The starting design was a 63-residue, three-helix minibinder directed at a DUF2505 domain-containing protein from Gammaproteobacteria.

Target sequence: MKYHDTINYPLPADSLFKFFTDPNFFVRKYEAQGATNVRIIHAEVSGSRSTITISRDVPVEVPIPSFARALVPSHITLVQTDEWDTATRKGRLAIEFKGMPVHLKCDITLRDCAGGAIEELAFDIRVSVPLLGGKLEQLIAQDLRLKFKRDMEISLNIMQG

Starting binder sequence: MDYFEKLLKILADFLDDIDESIDMPMIVIIIKIMNYFLEPDDDEDEDVKKLREILKAIKKALQ

Binder helix 2 lay across a largely hydrophobic target surface that included V62, I76, F97, M100 and I140. Helix 1 ran along the target helix bearing L132, K135 and L136, while helix 3 rested against the target stretch from P63 to A68. All structures and binding effects here were computed, and would need experiments to confirm them.

Each trial altered the incumbent, the best design so far, and its substitutions were carried forward only if it improved on that design.

## Trial 1: D19K/Y36R

Binder loop residue D19 formed a salt bridge with target K135, and Y36 on helix 2 touched target L71. The predicted outcome of D19K/Y36R for engagement of the target was no change, so the starting design stayed.

K19 gave up the salt bridge for a backbone hydrogen bond with target Q142, R36 still met target L71, and binder L15 reached target L139. The exchanged contacts may have been of similar worth.

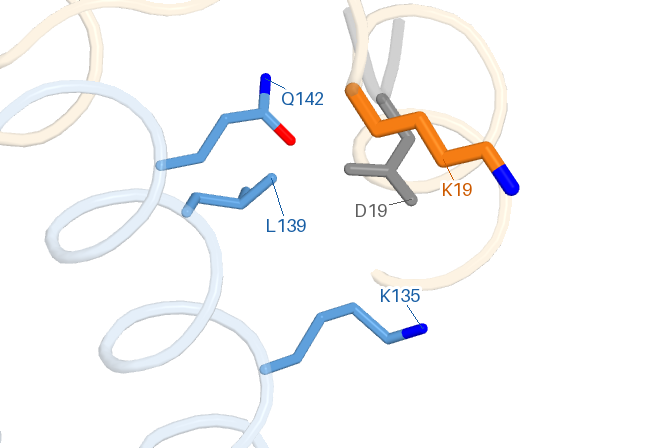
D19K near target K135, L139 and Q142, with the old side chain gray, the new one orange and target residues blue. In every panel, a dashed line is a polar contact in that particular model; a bond that most other predictions lack is treated as absent in the text.

## Trial 2: I27M/I29D

On binder helix 2, I27 packed against target L139 and I140, and I29 against target V60, V62 and V72. Checked in silico, I27M/I29D looked like a downgrade and was dropped.

The variant could not be placed reliably, leaving its contacts unknown. Burying a charged aspartate among valines would probably be costly, though the methionine may also have contributed.

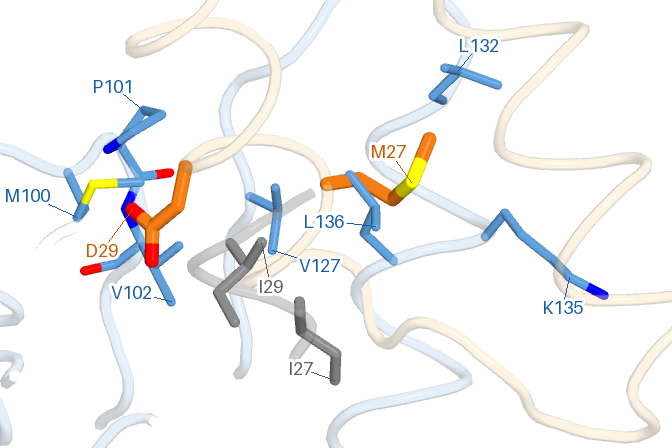
I27M/I29D laid onto the earlier design's pose, with target residues including M100, P101, L132 and L136.

## Trial 3: A12M

A12, on binder helix 1, only grazed target L132. With A12M, the design was predicted to be a better binder than the incumbent, and replaced it.

M12 packed against target L132 and K135, and binder L15 gained target L139. The longer, flexible side chain likely covered nonpolar surface that alanine could hardly reach, including the hydrocarbon stem of the lysine.

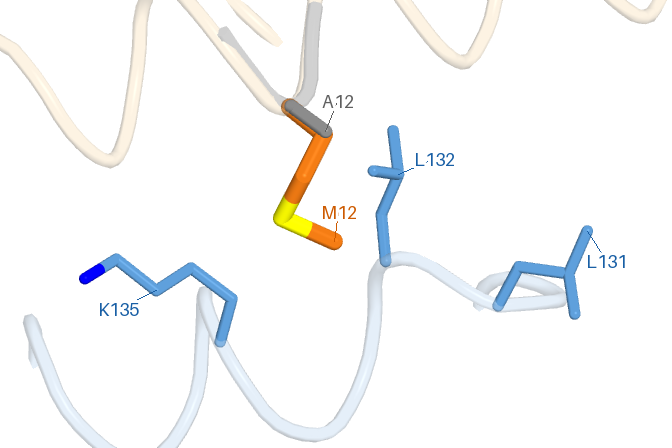
A12M beside target L131, L132 and K135.

## Trial 4: L8I/M26A

Binder L8 on helix 1 touched target L131 and L132, while M26 on helix 2 touched target V62. Predicted affinity after L8I/M26A stood level with that of the incumbent, which was retained.

I8 kept both leucine contacts, but A26 scarcely reached target V62. Elsewhere, binder V28 and M34 picked up target F97 and L136 respectively, and binder D19 lost its salt bridge. Gains and losses may have cancelled.

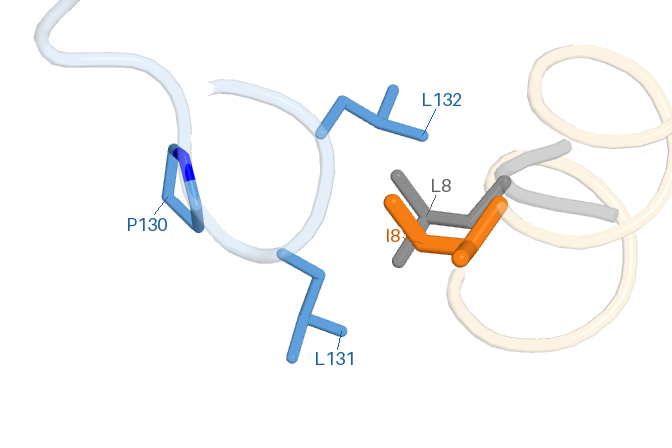
L8I beside target P130, L131 and L132.

## Trial 5: L15F/I27A

Binder L15 on helix 1 lay against target K135, L136 and L139, and binder I27 against target L139 and I140. The computed effect of L15F/I27A on engagement was a loss, and the pair was discarded.

F15 added target L132, whereas A27 kept only target I140. Despite new packing by binder I18 and S21, binder D16 and D19 lost their salt bridges to target K135. The bulky ring may have disturbed that lysine, or alanine may have left a hollow.

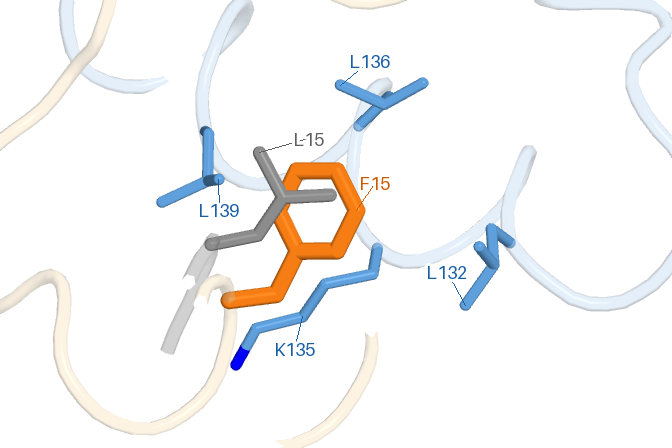
L15F among target L132, K135, L136 and L139.

## Trial 6: S21H/A57T

Binder loop residue S21 had no persistent partner, and A57 on helix 3 touched target P65. In the computed comparison, S21H/A57T looked like an upgrade, and both substitutions joined A12M in the incumbent.

H21 hydrogen-bonded to target D143 and packed against it and L146, while T57 spread across target P63, I64 and P65. Either larger side chain could explain the gain, which came despite losses that included the salt bridge from binder D19.

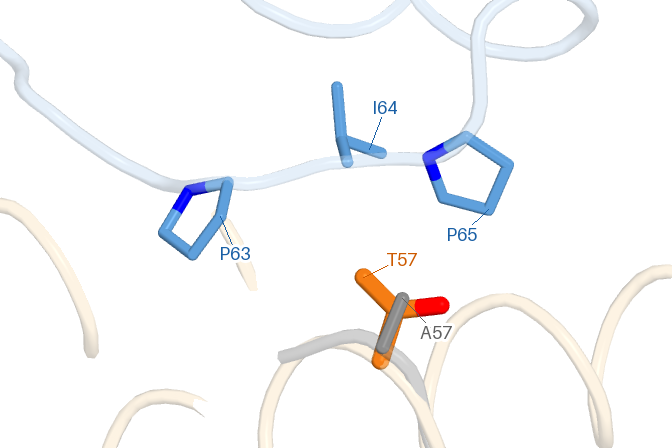
A57T beside target P63, I64 and P65.

## Trial 7: H21Y/Y36N

Binder H21 now engaged target D143 and L146, and binder Y36 still rested on target L71. H21Y/Y36N was expected to give a poorer binder than the incumbent and was not kept.

Y21 found no lasting contact, N36 still touched target L71, and binder T57 lost target I64. Tyrosine probably could not reproduce histidine's hydrogen-bond geometry, although a small polar asparagine may also have covered the leucine less well.

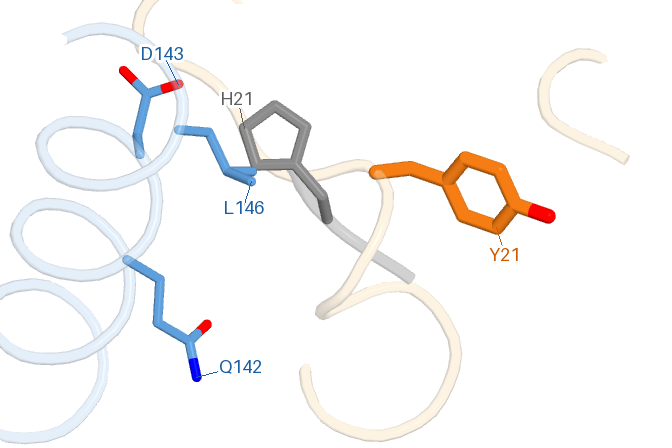
H21Y near target Q142, D143 and L146.

## Trial 8: K32G/A61G

Binder K32 on helix 2 lay against target P73 and M100, and A61 on helix 3 against target P63. Modelled affinity after K32G/A61G fell below that of the incumbent, which stayed.

G32 made no consistent contact, and G61 only brushed target P63. Glycine both removes side-chain packing and tends to destabilize helices, so either effect could have mattered at either site.

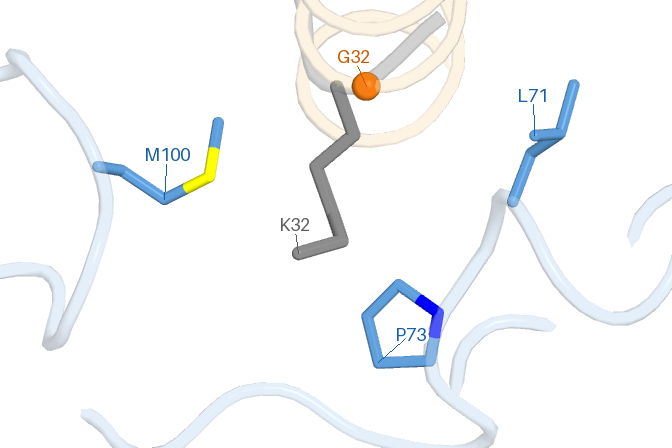
K32G near target L71, P73 and M100.

## Trial 9: I27E/A61V

Binder I27 sat against target L139 and I140, and binder A61 against target P63. The predicted result of I27E/A61V for engagement was a large loss, and the variant was rejected.

No dependable bound arrangement emerged, so contacts could not explain the result. A likely cause was the cost of stripping water from glutamate at a hydrophobic site, though the valine's effect was not separated.

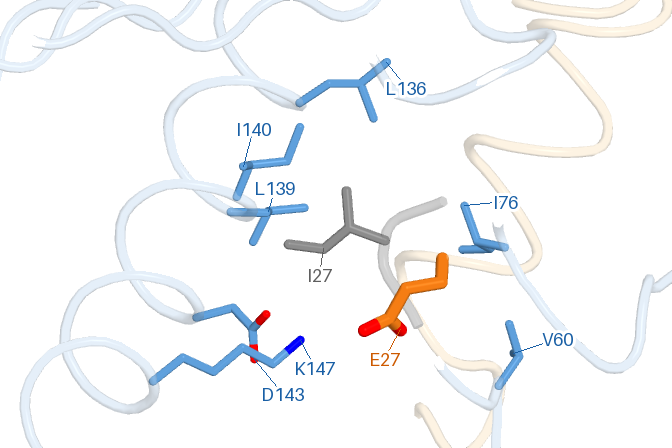
I27E with target residues including L136, L139, I140 and D143.

## Trial 10: I29V/M34L

On the incumbent's helix 2, I29 contacted target V60, V62, V72 and P73, and M34 contacted target L132 and L136. Assessed computationally, I29V/M34L appeared to be an upgrade and became the incumbent.

V29 kept only target V62 and V72, and L34 just skimmed target V129 and L132. Binder M12 and I22 regained target K135 and L139 respectively, while binder V28 lost target F97. These contacts did not clearly explain the gain; perhaps more compact side chains let the helix settle better.

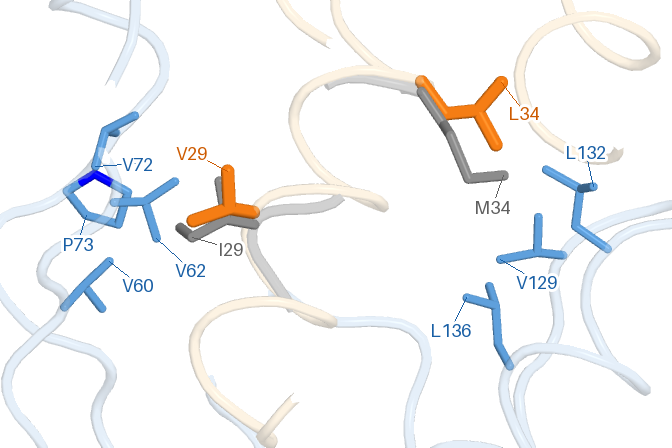
I29V/M34L with target residues including V62, V72, V129 and L132.

## Trial 11: M24I/I54L

Binder M24 on helix 2 touched target F97 and I140 and made a backbone hydrogen bond to target D143. I54 on binder helix 3 touched target I64, P65, F67 and A68. M24I/I54L was predicted to bind on par with the incumbent and was not adopted.

I24 kept the methionine's interactions and added packing with target D143 and L144, while L54 held only target P65 and A68. A gain at one site may have offset a loss elsewhere, or both changes may have mattered little.

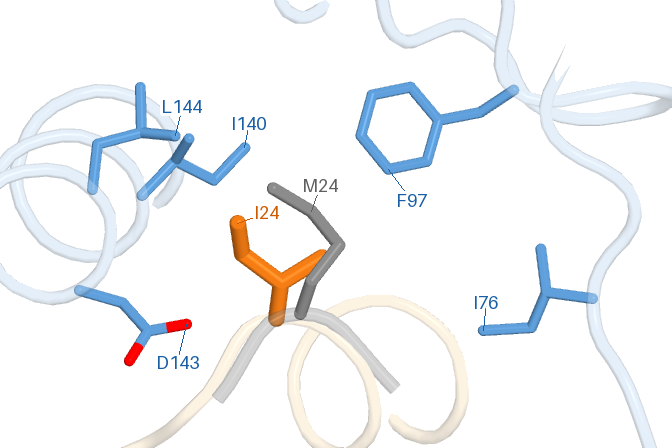
M24I among target I76, F97, I140, D143 and L144.

## Trial 12: D16E/I58L

Binder D16 on helix 1 formed a salt bridge with target K135, and I58 on helix 3 touched target V62. Computed affinity after D16E/I58L was about level with the incumbent's, so neither was kept.

E16 hardly met target K135, and L58 made only glancing contact with target V62 and P63. That both interactions could fade without evident cost suggested that neither was a major anchor.

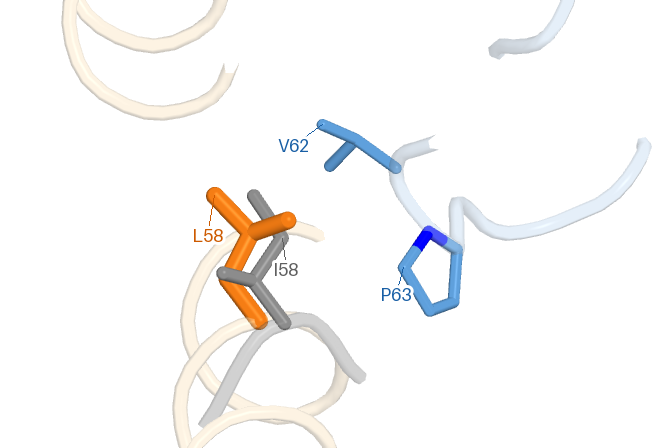
I58L beside target V62 and P63.

## Trial 13: M12F/E53I

Binder M12 touched target L132 and K135, and E53 on helix 3 touched target P65 and F67. M12F/E53I left predicted engagement essentially unchanged, and the incumbent remained.

F12 retained only target L132, and I53 only target F67. Greater hydrophobicity apparently brought no benefit when the side chains reached no new partners.

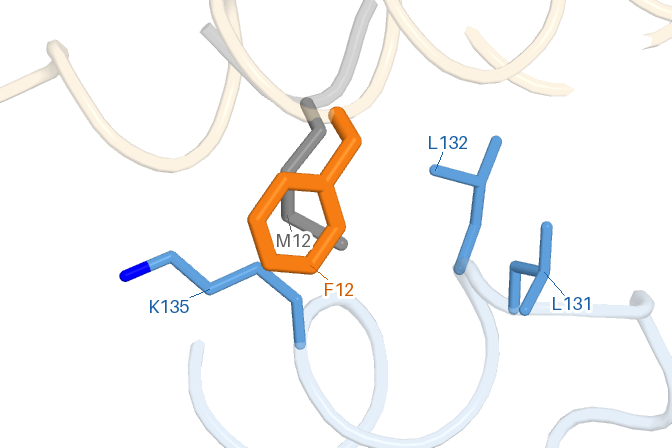
M12F beside target L131, L132 and K135.

## Trial 14: K32M/Y36N

Binder K32 packed against target P73 and M100, and Y36, a helical turn away, against target L71. In silico, K32M/Y36N looked like a step down and was set aside.

Both new residues kept the same partners, so the contacts offered no explanation. Y36N had now appeared in two losing pairs, which cast suspicion on it without isolating it.

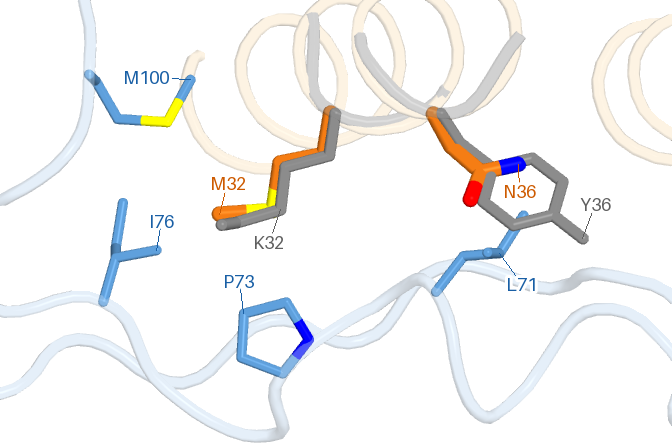
K32M/Y36N near target L71, P73, I76 and M100.

## Trial 15: L8I/I54L

Binder L8 touched target L131 and L132, and binder I54 touched target I64, P65, F67 and A68. L8I/I54L was predicted to make a better binder than the incumbent, and both were carried forward.

I8 kept its partners, and L54 sat on target P65 and F67. Near the binder's ends, F4 gained target P130 and L62 gained target P63, while binder K50 and E53 left target F67. Each substitution had earlier appeared in a neutral pair, so the benefit may have depended on their combination, or been masked by their earlier companions.

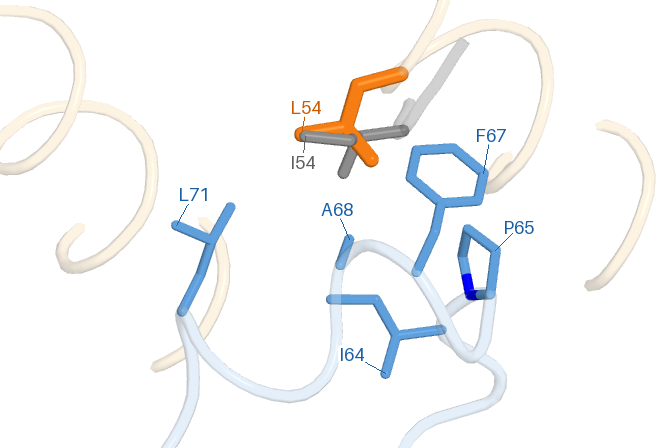
I54L among target I64, P65, F67, A68 and L71.

## Trial 16: M26H/K32I

Binder M26 rested on target V62, and binder K32 on target P73 and M100. Expected affinity after M26H/K32I stood below that of the incumbent, which was kept.

H26 still met target V62 and I32 added target L71, while binder L62 lost target P63. The contacts gave no clear cause. Histidine may have been too polar beside valine, or lysine's flexible stem and charged tip may have suited position 32 better.

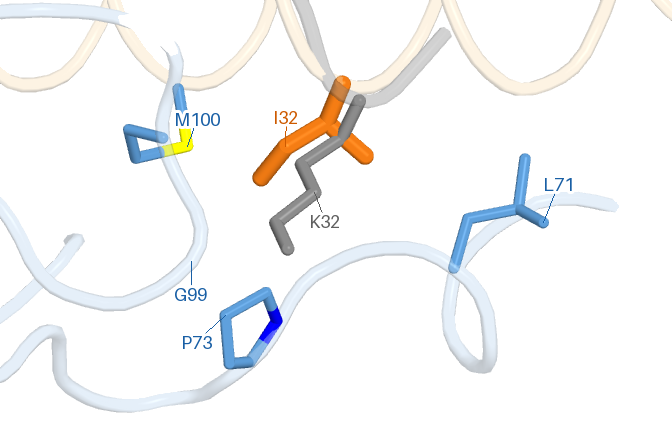
K32I near target L71, P73, G99 and M100.

## The final design and what the target favored

The best design came from trial 15 and carried L8I/A12M/S21H/I29V/M34L/I54L/A57T. It was predicted to bind far better than the start, with a confidently modelled interface.

Final binder sequence: MDYFEKLIKILMDFLDDIDEHIDMPMIVVIIKILNYFLEPDDDEDEDVKKLRELLKTIKKALQ

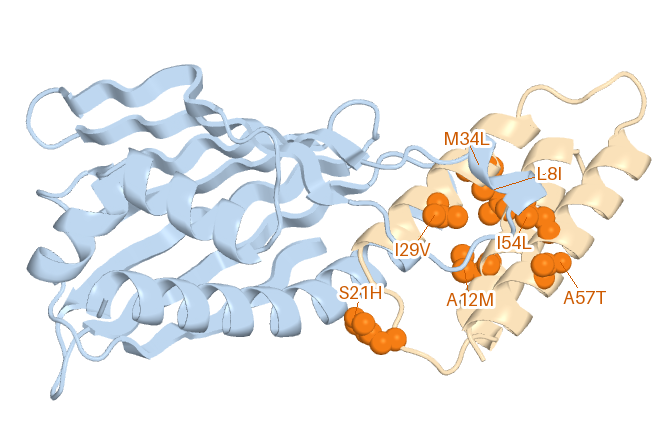
The final complex, with the target pale blue, the binder pale orange and side chains that differ from the start as orange spheres.

The predictions favored a hydrophobic center on binder helix 2, where M24, I27, V28, V29 and I31 covered the target's nonpolar surface. On one flank, binder I8, L11, M12 and L15 supplied nonpolar packing along target L131 to L139; A12M was the only improvement shown in isolation. On the other, binder L54, T57, I58, A61 and L62 fitted small or medium side chains against target P63 to F67. Among polar contacts, the predictions favored histidine at binder position 21, facing target D143, while salt bridges to target K135 seemed dispensable.

They also favored keeping binder I27 and K32, since every variant replacing either fared worse, and avoiding asparagine at position 36, acidic residues in the hydrophobic center and glycine at helical contacts. Those cautions all came from paired substitutions and remain inferences. Overall, predicted binding seemed to depend more on how well a side chain fitted than on added bulk or hydrophobicity.